# Fitting a nanobody to SdhE

A binder gains little by covering greasy side chains if it also strands polar groups away from water. That is the problem posed by this site on FAD assembly factor SdhE from Oceanospirillaceae, where helices and loops mix hydrophobic and polar residues. All structures and binding effects described here are computed, not measured.

Target sequence: MYSETDIKRLGWHCRRGMLELDVLLAPFLDQRFRSLPYEDQQRFEKLIECEDQDIFAWVMRNSEPEDPELQRIVNVILDDGQV

Starting nanobody (VHH): QVQLQESGGGLVQAGGSLRLSCAASERTSSIGSVGWFRQGPGKEREFAAAISLKRGSTYYADSVKGRFTISRDNDKNTVYLQMNSLKPDDTAVYYCAASRIGLPPLYTLESIYQYWGQGTQVTVSS

Structure prediction before any mutation:
Amino acid sequence: MYSETDIKRLGWHCRRGMLELDVLLAPFLDQRFRSLPYEDQQRFEKLIECEDQDIFAWVMRNSEPEDPELQRIVNVILDDGQV
Amino acid sequence: QVQLQESGGGLVQAGGSLRLSCAASERTSSIGSVGWFRQGPGKEREFAAAISLKRGSTYYADSVKGRFTISRDNDKNTVYLQMNSLKPDDTAVYYCAASRIGLPPLYTLESIYQYWGQGTQVTVSS
């Protein structure tokens, strides 16, 4: 279960210095993360441990992650825009 | 590959109006959003307006809000930019751009747009 301290820590990881990821990940954490099933919360934590260029390529649909867990959370993040 | 073609640019007096069109190729199912960017003389290219093709939601740069309206024709794969109350500062080459994704936080960022038109010149005389 994610505490508010855990979520604050995740917030630090969402500030990556790549503008496209910062404007995508930080609002997702602030607005949608708490309402996710626990398994999707774990998937999000796994995602933000990946390299910026991989995350960017996945969210832009230039490639897909090989890991089904990462595939799942990328789709959850993008669902609001329904790409 | 998606091909974008802008039209509707030209010369207009200050206070006037123009309507730009952005036509996409017949295979548009992969496009999630369309944006308009503009580049004035000696300036960097900047965001003007965007529309989600799935939800119809719109987003505008502060400099054009209230004067420009972005819309779409669902039957014709065309996005329009209606530009009213034009000012000399609106003089620019206007580019239509399309993205596979339609995420509102990203609309202002050129890097999310995979397809670009060639641009159409808009000149607003004083």

Residues are numbered sequentially along each chain, not by an antibody scheme. Each step makes substitutions in the best design so far and is compared with it. All lie in the binder's CDR3 loop unless noted.

## 1. Gly102→Ala/Leu109→Phe

The starting nanobody has no reliable pose, so neither Gly102 nor Leu109 has known contacts. With Ala and Phe in their places, the modelled interface improves, and both are kept. Phe109 rests against target Leu19, Glu20 and Val23, while Ala102 makes no consistent contact. The ring plausibly supplies a hydrophobic anchor, but this step cannot divide the credit.

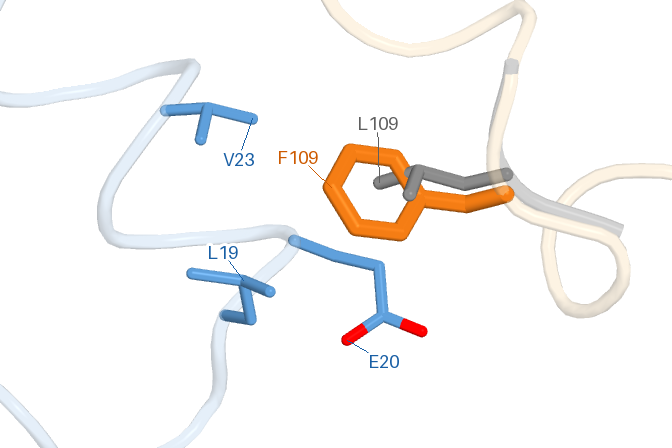
Leu109→Phe beside target Leu19, Glu20 and Val23, with the old side chain gray, the new one orange and the target blue. Throughout, dashed lines are the polar contacts of just the one model drawn; the description keeps to bonds found in a majority of the models.

## 2. Phe109→Trp/Ser111→Thr

Both replacements add bulk, at Phe109 on its helical patch and at Ser111, which hydrogen-bonds to target Glu20. Predicted binding is far weaker, and the pair is discarded. No dependable pose remains. Either the larger indole or threonine's extra methyl could crowd this region.

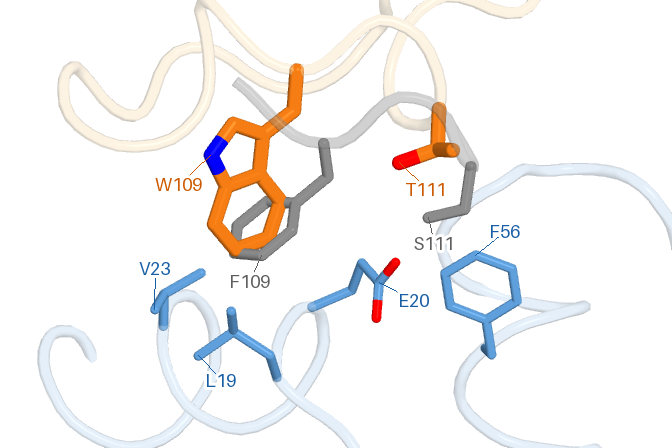
Phe109→Trp/Ser111→Thr with target Leu19, Glu20, Val23 and Phe56.

## 3. Ser99→Lys

Ser99, which only grazes target Met60, becomes lysine. The variant underperforms badly in silico and is dropped. Its placement is now uncertain. So faint a contact explains little, though a long, charged chain may disturb the base of the loop.

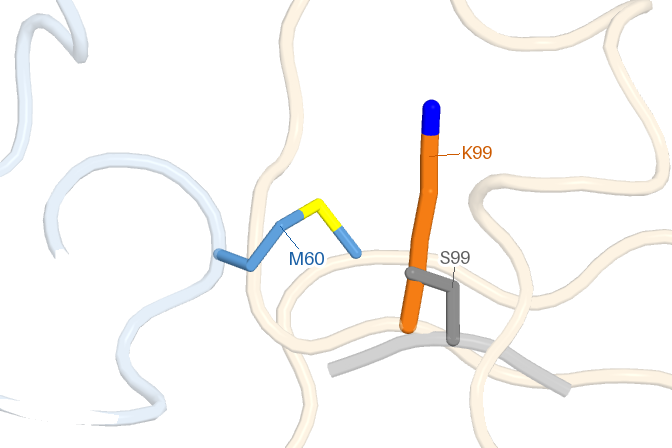
Ser99→Lys near target Met60.

## 4. Arg100→Lys/Phe109→Met

Lysine replaces Arg100, which hydrogen-bonds to target Asn62, and methionine replaces the Phe109 ring lying on the target helix. The modelled interface deteriorates, so neither stays. Met109 still covers target Leu19, Glu20 and Val23, but Lys100 merely brushes target Met60, Arg61 and Asn62. The lost hydrogen bond, the more flexible anchor or both may be responsible.

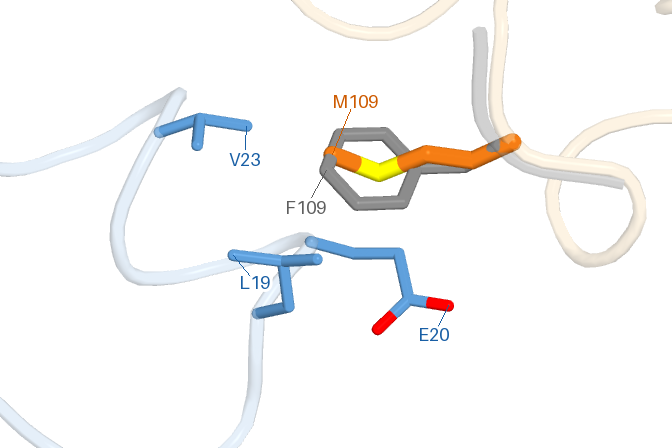
Phe109→Met against target Leu19, Glu20 and Val23.

## 5. Pro105→Asp/Phe109→Trp

Pro105, in light contact with target Val23, becomes aspartate, while its fellow Val23 contact, Phe109, becomes tryptophan. Predicted binding is much weaker, and the pair is set aside. The model finds no settled pose. A carboxylate probably suits this greasy spot poorly, yet Trp109 is shared with step 2 and is equally suspect.

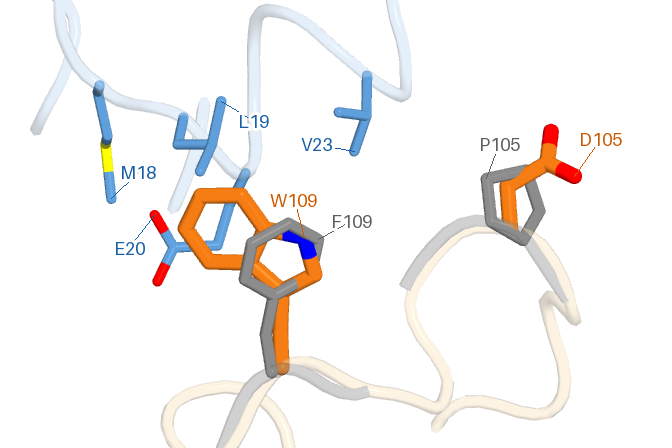
Pro105→Asp/Phe109→Trp laid onto the earlier design's pose, with target Met18, Leu19, Glu20 and Val23.

## 6. Leu106→Phe

Leu106 lies against target Glu20 and is exchanged for phenylalanine. The modelled interface deteriorates sharply, and leucine stays. The variant cannot be placed with confidence. Both side chains are hydrophobic, so shape is the likely issue: a rigid ring may not fit where branched leucine does.

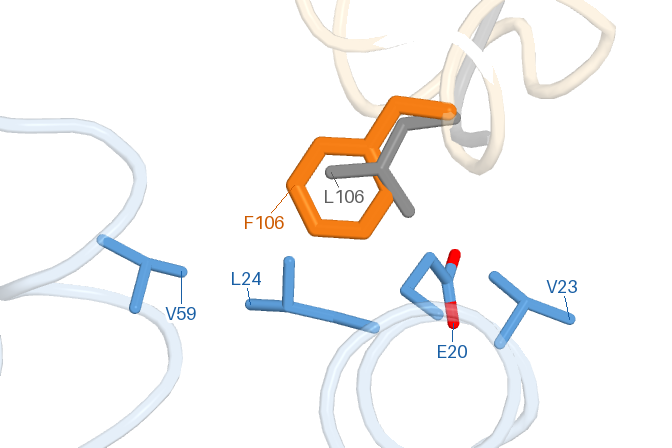
Leu106→Phe among target Glu20, Val23, Leu24 and Val59.

## 7. Ile101→Arg/Leu106→Gly

Arginine replaces Ile101, which presses on target Met60, and glycine replaces Leu106 beside target Glu20. This design underperforms by a wide margin in silico and is abandoned. No reliable pose emerges. Charge on a hydrophobic contact could be costly, as could removing leucine's packing and loosening the backbone.

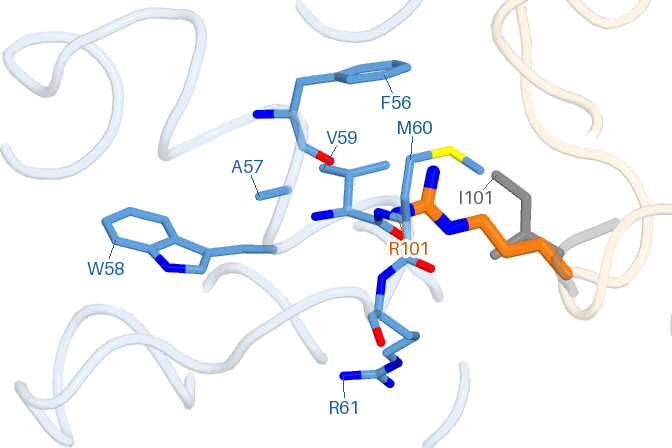
Ile101→Arg laid onto the earlier design's pose, with target Phe56, Ala57, Trp58, Val59, Met60 and Arg61.

## 8. Gln114→Met

Gln114, at this stage just skimming target Met60 and Asn62, becomes methionine. Predicted binding is essentially unchanged, and glutamine is retained. Met114 grazes only target Asn62, while binder Arg100 gains packing against target Arg61. Position 114 seems too peripheral for added hydrophobicity to matter.

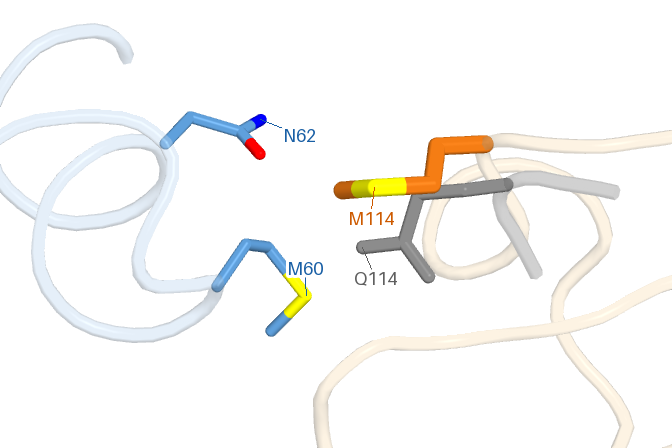
Gln114→Met near target Met60 and Asn62.

## 9. Ser111→Lys

Lysine takes over from Ser111, the hydrogen-bond partner of target Glu20. The modelled interface deteriorates severely, so serine remains. Although a salt bridge might seem available, the pose becomes unreliable. Together with step 2, this suggests little room for anything beyond serine's small hydroxyl-bearing side chain.

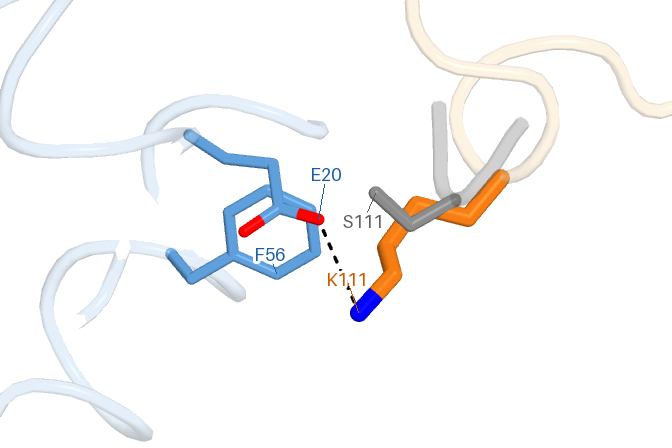
Ser111→Lys with target Glu20 and Phe56.

## 10. Pro105→Val

Pro105, with its marginal contact to target Val23, becomes valine. The variant outperforms the best design so far in silico and replaces it. Val105 sits properly against target Val23, and binder Arg100 now packs against target Arg61. A branched, nonpolar side chain probably matches this surface better, and removing proline may also let the loop adjust.

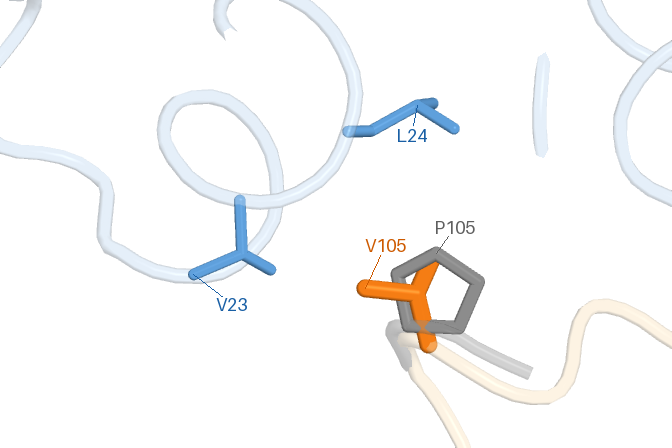
Pro105→Val beside target Val23 and Leu24.

## 11. Ile101→Val

Ile101, by now resting on target Val59 and Met60, is trimmed to valine. Predicted binding is stronger, and the substitution is carried forward. Val101 keeps the contact with target Met60 but gives up Val59. The contacts alone do not explain the gain; perhaps a smaller hydrophobic residue lets the loop seat more comfortably.

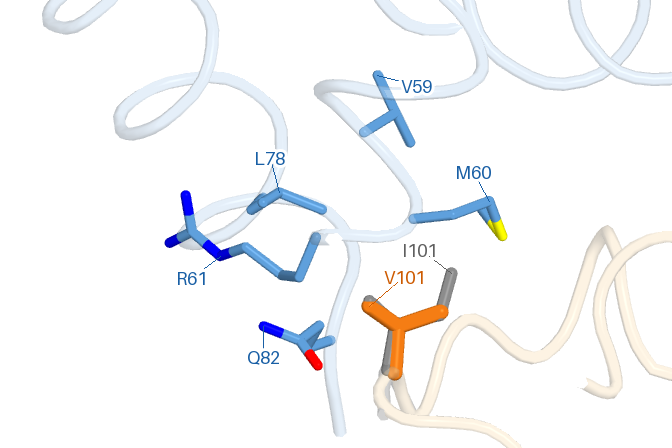
Ile101→Val among target Val59, Met60, Arg61, Leu78 and Gln82.

## 12. Ala102→Val

The backbone of Ala102 now hydrogen-bonds to target Gln82 and to the backbone of target Val83. With valine here, the modelled interface deteriorates greatly, and alanine is kept. Val102 leans on target Gln82 without those hydrogen bonds. Binder Lys54 also loses its packing on target Gln82, and binder Arg100 on target Arg61. Branching next to the backbone probably prevents the close approach that the bonds require.

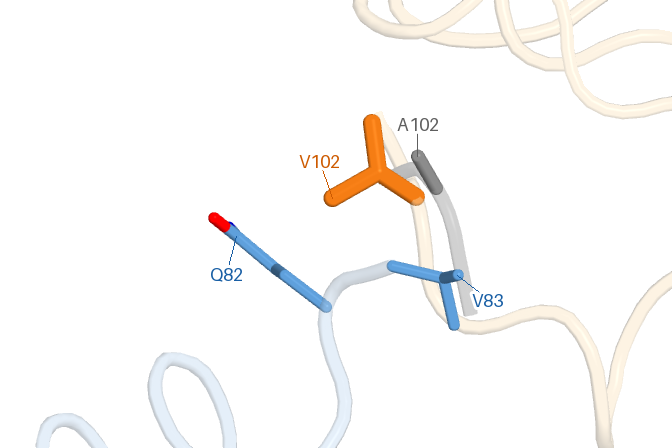
Ala102→Val with target Gln82 and Val83.

## 13. Tyr107→Trp

Tyr107, which has no persistent contact with the target, becomes tryptophan. The two designs perform about equally in silico, so tyrosine stays. Trp107 finds no lasting partner either, and binder Lys54 slips off target Gln82. Extra aromatic surface apparently earns nothing when it does not reach the target.

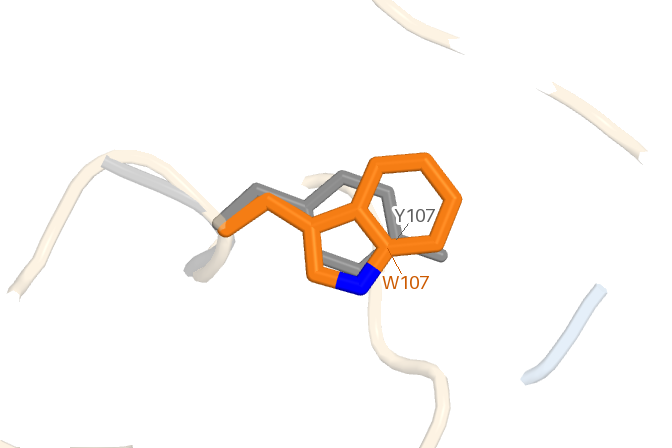
Tyr107→Trp, with no target residue close enough to be drawn.

## 14. Arg55→Lys/Gln114→Ala

Lysine replaces Arg55 in CDR2, which rests on target Val83. Alanine replaces Gln114, now hydrogen-bonded to target Asn62 and the backbone of target Met60. Predicted binding hardly moves, and the pair is not adopted. Lys55 preserves the packing, presumably through its similar aliphatic stem, while Ala114 loses steady contact. Glutamine's bonds may do little more than replace bonds to water.

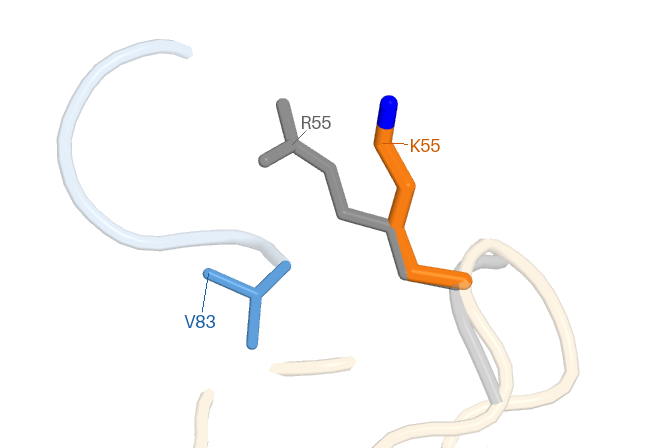
Arg55→Lys against target Val83.

## 15. Ala102→Gly

Ala102, bonded through its backbone to target Gln82 and Val83, reverts to glycine. The variant underperforms in silico and is dropped. Gly102 only brushes target Gly81 and Gln82, and binder Lys54 leaves target Gln82, although binder Val105 picks up target Leu24. Alanine's methyl probably steadies the hydrogen-bonding conformation without the crowding that valine brings.

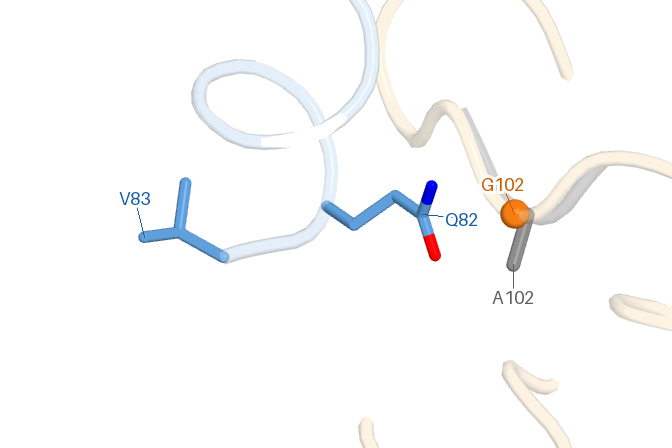
Ala102→Gly with target Gln82 and Val83.

## 16. Gln114→Leu

Leucine replaces Gln114, the hydrogen-bond partner of target Met60 and Asn62. The modelled interface holds about level, and glutamine remains. Leu114 only grazes target Asn62. Binder Arg100 trades its bond to target Asn62 for one to the backbone of target Arg61, a residue that binder Val101 now also contacts. This edge appears able to rearrange at little cost.

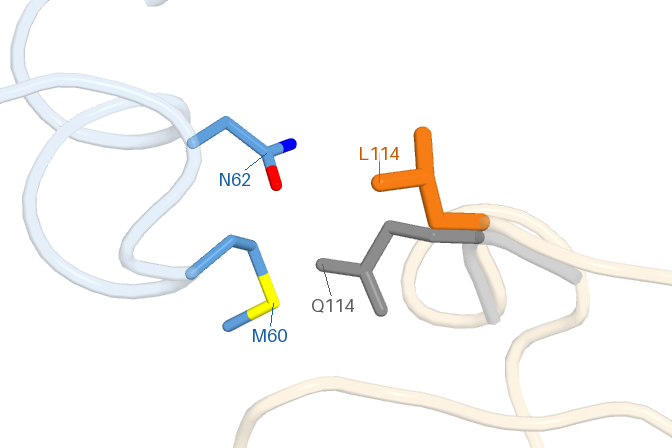
Gln114→Leu near target Met60 and Asn62.

## The resulting design

The best design overall comes from step 11 and carries Ile101→Val/Gly102→Ala/Pro105→Val/Leu109→Phe. It far outperforms the start in silico, and its interface is predicted with confidence.

Final sequence: QVQLQESGGGLVQAGGSLRLSCAASERTSSIGSVGWFRQGPGKEREFAAAISLKRGSTYYADSVKGRFTISRDNDKNTVYLQMNSLKPDDTAVYYCAASRVALPVLYTFESIYQYWGQGTQVTVSS

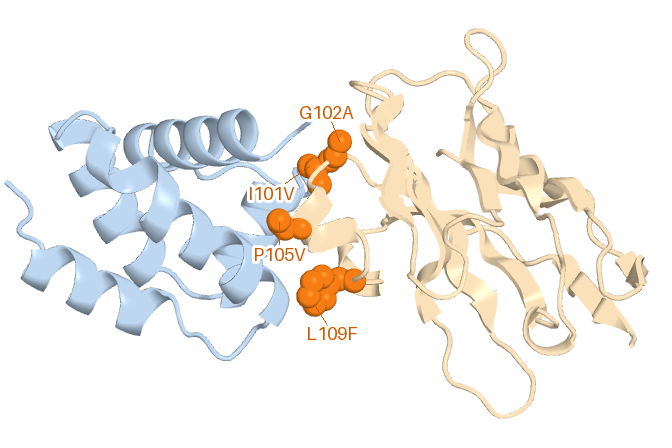
The final complex, with the target pale blue, the binder pale orange and side chains that differ from the start as orange spheres.

## What this target wants from a binder

The predictions favor a CDR3 with closely sized hydrophobic side chains. Binder Phe109 covers target Leu19, Glu20 and Val23, and binder Leu106 adjoins target Glu20. Binder Val101 and Ile112 meet target Met60, with Ile112 also reaching target Phe56. Binder Leu103, never varied, nestles among target Leu24, Leu78, Gly81 and Gln82. Valine is preferred to proline at binder position 105, although its packing is not a prominent part of the final interface.

Polar contacts appear to depend on fit. The models favor alanine at binder position 102 for backbone bonding to the target's tail, and serine at 111 for target Glu20. They also support keeping binder Arg100 beside target Arg61 and Asn62, though it was never changed alone. Binder Ser52, Lys54, Arg55 and Pro104 further hold that tail, while positions 107 and 114 tolerate the replacements tried.

The predictions argue against lysine at binder positions 99 and 111, phenylalanine at 106, and valine or glycine at 102. Trp109, Met109, Thr111, Asp105, Arg101 and Gly106 also warrant caution in the binder, but each was tested only alongside another substitution.